Antibody Fv variants against a phosphopantetheine-binding protein

The target is a phosphopantetheine-binding protein from Streptomycetaceae.

Target sequence: MPEIPPTDAFSLERIRQDVADVLQIDPQELDDDELLVYQGMDSIRLMTLVQRWRDKGTEVTFVDLAGEATIKRWRDQLGTP

Starting Fv, numbered sequentially along each chain: VH: QVQLQESGPGLVKPSETLSLTCTVSGFTSSRYRWHWVRQAPGKGLEWLGVINNQGRQLYNTPFTSRLTISVDTSKNQFSLKLSSVTAADTAVYYCARSDKTALEHWGQGTLVTVSS VL: EIVLTQSPDFQSVTPKEKVTITCRASQSISKLLHWYQQKPDQSPKLLIKHATTLESGIPSRFSGSGSGTDFTLTINSLEAEDAATYYCQQSFMLPYTFGQGTKLEIK

Predicted starting complex, target first:
Amino acid sequence: MPEIPPTDAFSLERIRQDVADVLQIDPQELDDDELLVYQGMDSIRLMTLVQRWRDKGTEVTFVDLAGEATIKRWRDQLGTP
Amino acid sequence: QVQLQESGPGLVKPSETLSLTCTVSGFTSSRYRWHWVRQAPGKGLEWLGVINNQGRQLYNTPFTSRLTISVDTSKNQFSLKLSSVTAADTAVYYCARSDKTALEHWGQGTLVTVSS
Amino acid sequence: EIVLTQSPDFQSVTPKEKVTITCRASQSISKLLHWYQQKPDQSPKLLIKHATTLESGIPSRFSGSGSGTDFTLTINSLEAEDAATYYCQQSFMLPYTFGQGTKLEIK
């Protein structure tokens, strides 16, 4: 697996794909600006996503991500150097 | 200033459908969300569901088979239909608006009594 | 679903006293906890959102604190018009849920 810089690891496309995977929907059905709670995100799926990202070396917690989250907010929060 | 006003029949017979409309001054197609909340007499608040301006709705789980929320942006309205009502559905029904997840603006509420 | 438990259920209070109402969540809800005031025969009114942010137009005697599972609404110097029922509400996940309410009466 090629080494990915931290900012590239959390591109908007990557976050969208990971969210779509845990929600089991087509990424094209997501709205980057809509609150994830209104797109079907729940505690179990969020914890799965957090663990997936932690397994890849990201220092992020459930609480860090859970504050009226959108895909765009997570990109800004996680992709900024 | 946004104002929300509930309207509809105050008395509904058991097994029939409760139908309410919320009329919104300044109804917009922005990121606002439109909610229904109810309160049985002397009891606490119960969230029923939410709809956006594009008509996508999400319901509280016990109501998924009986509840329909709809929106008509041309009339600045969103509405609630609750089928197969019983006395347990007697409550004051509120419409409310959120920008994100807090309910910042509420209608004045309307009492619906389910009685024979 | 997330259960919110308020304490106390009821309190009879004297004007000018400091009043504290608590809300405990059955799981962590971060800061996604909002406080409402409901006066008799009125609709709820948002006082505080995100645990600590005072809504525009709400008197500064109201404040909120907490994160995770334990939250507090404080009224620093009670006024007669503060007699009402107070509700906490979580928006961490659907369905949104409310606490059972805390009724404040003036002694």

All structures and binding outcomes here are computed, not measured.

The first design, heavy R56→L/K100→G, ranks far worse than the starting Fv, which serves as the reference. Heavy R56 in CDR-H2 grazes target Y38 and Q39, while heavy K100 in CDR-H3 makes a backbone hydrogen bond to target Y38 and lies against E68. The variant has no reliable pose, but losing two positive charges beside an acidic surface is a plausible cost.

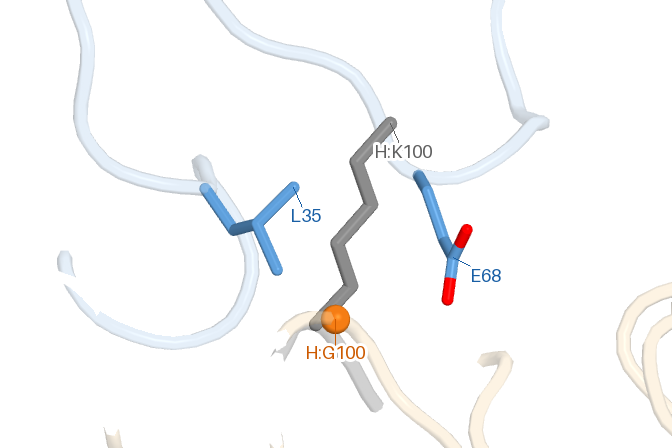
Heavy K100→G overlaid on the reference pose, with the old residue gray, the new one orange, and target L35 and E68 blue. The close-ups each come from a single predicted structure, whose polar contacts are dashed; the discussion ignores those that don't recur across predictions.

Heavy S98→W is predicted to impair binding severely. This small CDR-H3 serine just reaches target Y38. With tryptophan the complex cannot be modelled with confidence, which suggests there is no room for an indole ring.

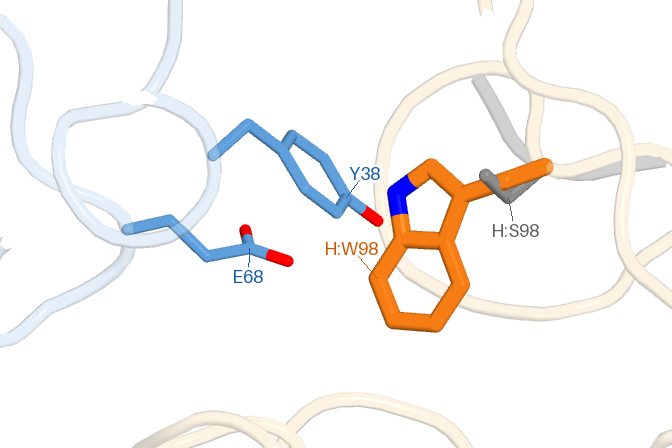
Heavy S98→W overlaid on the reference pose, with target Y38 and E68.

Light L32→N/L94→I ranks worse. Light L32 in CDR-L1 rests against target G67 and E68, and light L94 in CDR-L3 brushes target V37. A polar amide and a differently branched side chain could each disturb that packing, but the new pose is too uncertain to tell.

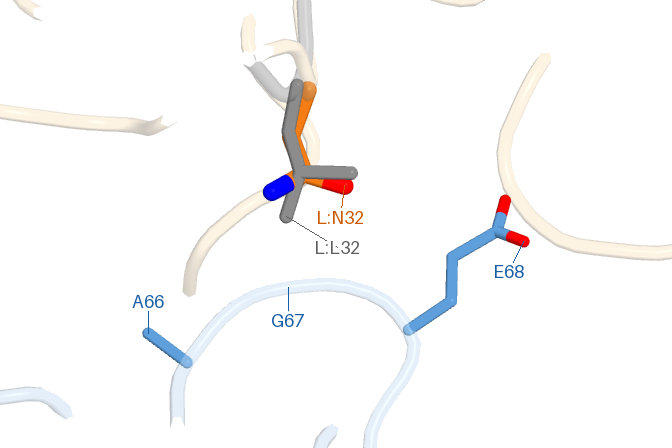
Light L32→N with target A66, G67 and E68.

With heavy S98→K/A102→R, the design ranks far worse. The original CDR-H3 residues make only glancing contact with target Y38 and E68, respectively, and no dependable pose emerges for the replacements. Positive charge might seem to suit this target, but together with the tryptophan result, this hints that the loop needs small residues here.

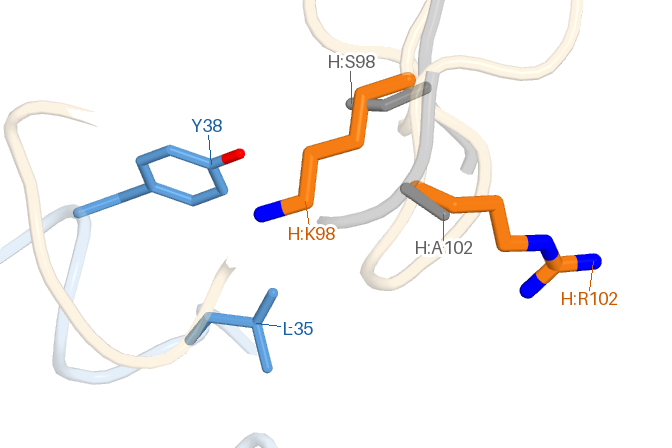
Heavy S98→K/A102→R overlaid on the reference pose, with target L35 and Y38.

Light L94→Y is predicted to diminish binding sharply. The leucine only skims target V37, but a faint contact need not mean spare room. The tyrosine variant cannot be placed reliably, perhaps because its ring is too large.

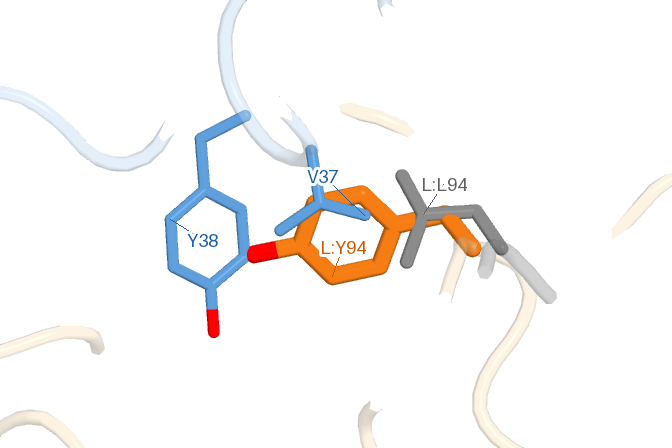
Light L94→Y overlaid on the reference pose, with target V37 and Y38.

The CDR-H2 pair heavy N52→D/L58→W ranks far worse. Heavy N52 sits at the edge of target E34, and heavy L58 lies against target Y38. Aspartate could repel the glutamate and tryptophan could crowd the tyrosine, though without a trustworthy pose both remain guesses.

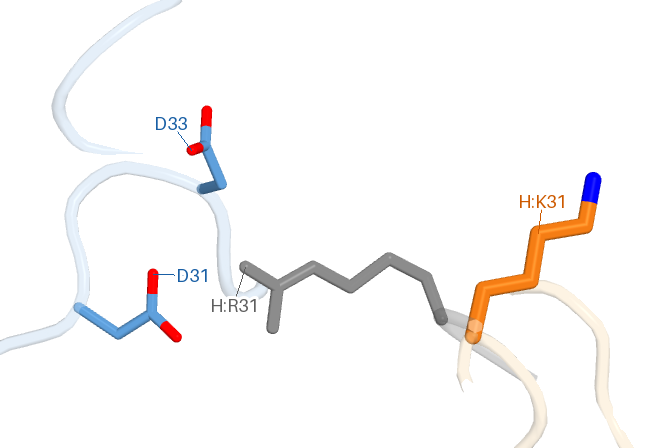
Heavy R31→K with target D31 and D33.

Heavy Q54→R with light F92→L is predicted to boost binding greatly, and this design becomes the reference. Heavy Q54 in CDR-H2 has no stable partner, whereas the arginine forms a salt bridge with target D31. Nearby, heavy N52 gains a hydrogen bond to target E34. In CDR-L3, light F92 packs against target F62 and A66, while the leucine only grazes those two and V37, M41 and S43. The new charge pair is an attractive explanation, but the smaller leucine may also let the Fv seat better, and neither edit is tested alone.

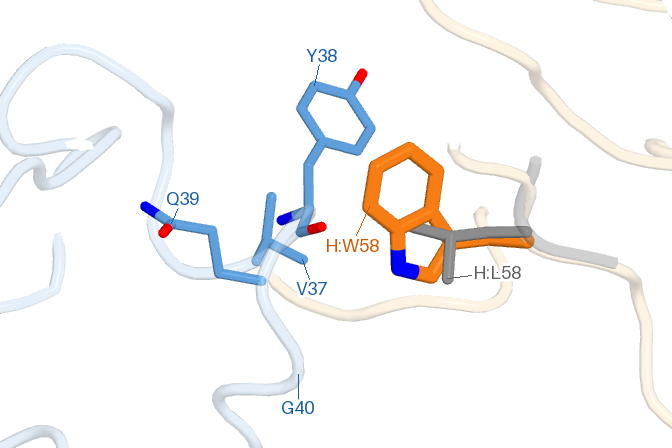
Heavy L58→W overlaid on the reference pose, with target V37, Y38, Q39 and G40.



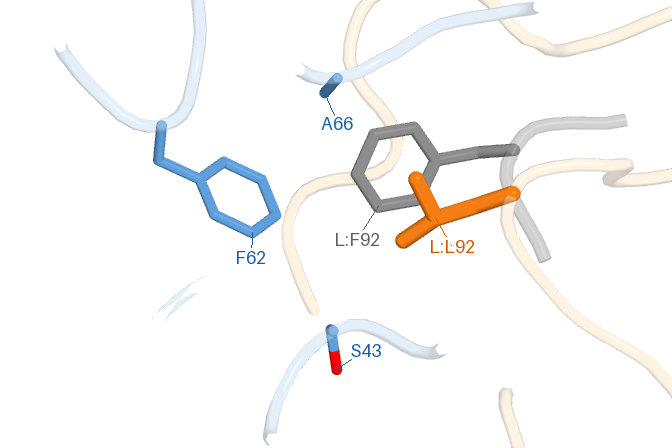
Light F92→L with target S43, F62 and A66.

Heavy N53→H/L58→F ranks better, and both edits are carried forward. Heavy N53 has no lasting contact, while the histidine packs against target E34. Phenylalanine keeps the leucine's contact with target Y38, although heavy H35 loses its own. An aromatic ring may suit that tyrosine, but the gain could come from either edit.

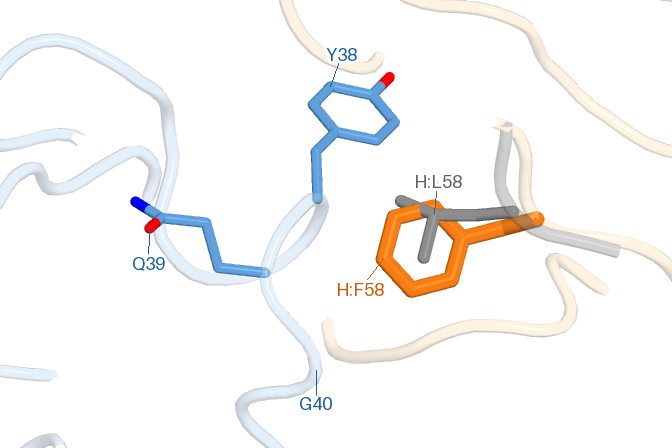
Heavy L58→F with target Y38, Q39 and G40.

Heavy R33→Y is predicted to impair binding. This CDR-H1 arginine forms a salt bridge with target E34 and leans on Y38. Tyrosine hydrogen-bonds to E34 instead and packs against E34, L35 and Y38. Heavy R31 picks up salt bridges to target D31 and E34, but heavy N52 loses its hydrogen bond. The added contacts apparently do not make up for the original arrangement around E34.

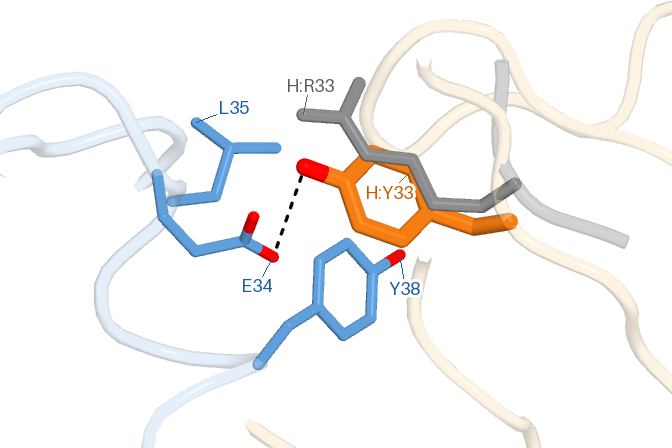
Heavy R33→Y with target E34, L35 and Y38.

For heavy R54→A/R56→S, the ranking is far worse. The edits remove the arginine that pairs with target D31 and the one that skirts target Y38 and Q39, leaving no well-defined pose. This fits a need for positive charge in CDR-H2, without showing which arginine matters more.

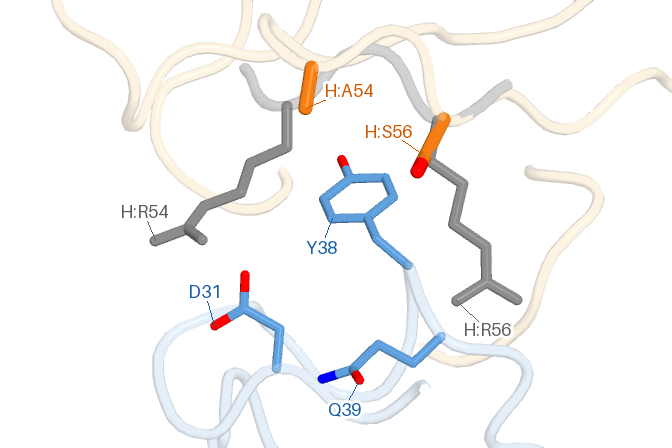
Heavy R54→A/R56→S overlaid on the reference pose, with target D31, Y38 and Q39.

Light L94→Y, tried now on the current reference, again ranks far worse. Here the leucine is seated against target V37 and Y38, and tyrosine once more leaves the pose unresolved. The same result in two backgrounds strengthens the case for a size limit.

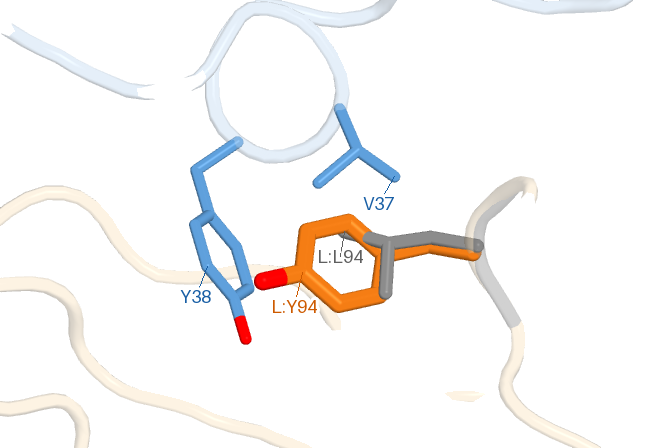
Light L94→Y overlaid on the current reference pose, with target V37 and Y38.

Light L92→Y/Y96→N is predicted to diminish binding greatly. Light L92 rests on target S43 and F62, and light Y96, also in CDR-L3, both hydrogen-bonds to target Y38 and packs against it. The variant's placement is uncertain. Asparagine is probably too short to do both jobs, and tyrosine brings aromatic bulk back to position 92.

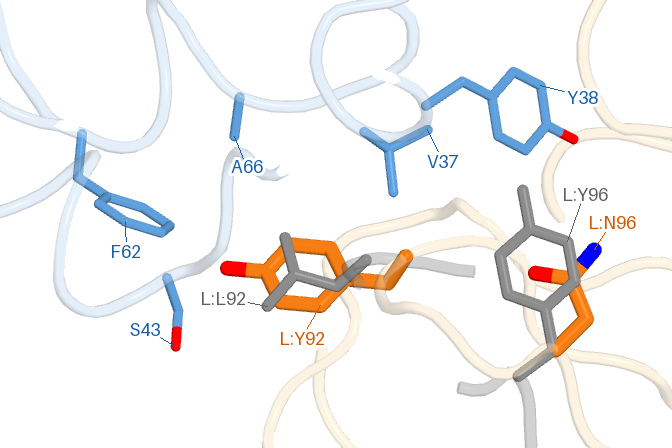
Light L92→Y/Y96→N with target V37, Y38, S43, F62 and A66.

Heavy R33→W/K100→M ranks far worse. Tryptophan packs against target E34 and Y38 but trades the E34 salt bridge for a hydrogen bond. Methionine keeps the lysine's packing on target L35 and E68 but not its backbone hydrogen bond to Y38. Heavy N52 again lets go of E34. New contacts from light S30 to target A66 and light L32 to target E68 do not compensate, suggesting that charge counts for more here than extra packing.

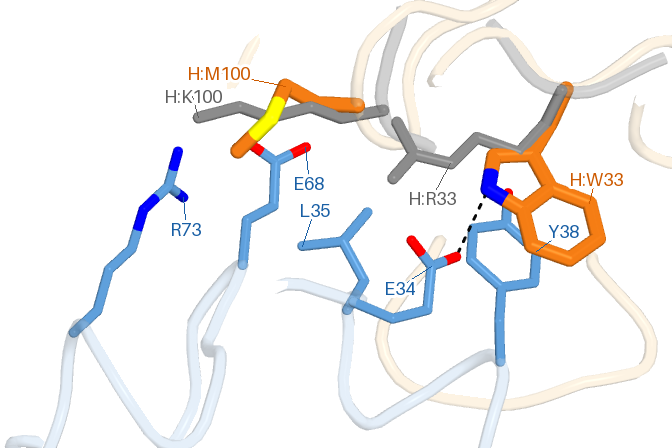
Heavy R33→W/K100→M with target E34, L35, Y38, E68 and R73.

Light M93→N is predicted to improve binding and is kept. This CDR-L3 methionine packs against target D42. Asparagine retains that contact and adds hydrogen bonds to both the backbone and side chain of target S43. As the only edit, it earns the credit, probably because a short amide matches this polar spot.

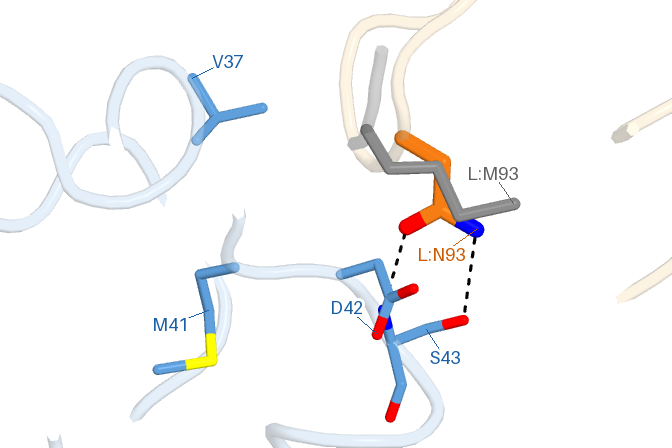
Light M93→N with target V37, M41, D42 and S43.

That design is the best overall and ranks far better than the start. It carries heavy N53→H/Q54→R/L58→F and light F92→L/M93→N.

Final sequence: VH: QVQLQESGPGLVKPSETLSLTCTVSGFTSSRYRWHWVRQAPGKGLEWLGVINHRGRQFYNTPFTSRLTISVDTSKNQFSLKLSSVTAADTAVYYCARSDKTALEHWGQGTLVTVSS VL: EIVLTQSPDFQSVTPKEKVTITCRASQSISKLLHWYQQKPDQSPKLLIKHATTLESGIPSRFSGSGSGTDFTLTINSLEAEDAATYYCQQSLNLPYTFGQGTKLEIK

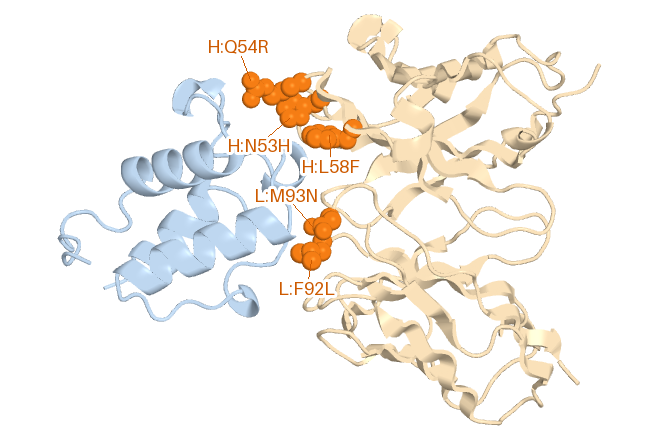
The final complex, with the target pale blue, the Fv pale orange, and side chains that differ from the start as orange spheres.

The predictions favor positive charge facing the target's acidic loops: heavy R54 at D31, heavy R33 at E34 with neutral heavy N52 alongside, and heavy K100 near E68, which also takes hydrogen bonds from heavy T101 and light H50. Heavy position 31 seems more tolerant: R31→K, tried on the starting Fv and not kept, ranks about the same despite losing a salt bridge to target D31. Around target Y38, the predictions favor hydrophobic and aromatic side chains at heavy V50 and F58 and light L94 and Y96. Near target D42, S43 and F62, they favor leucine at light 92 and a small hydrogen-bonding residue at light 93.

They disfavor aromatic replacements for heavy R33, large side chains at heavy 98, and tyrosine at light 94. Removing the basic residues at heavy 54, 56 or 100, or the ring at light 96, also looks costly, although that evidence comes only from paired edits.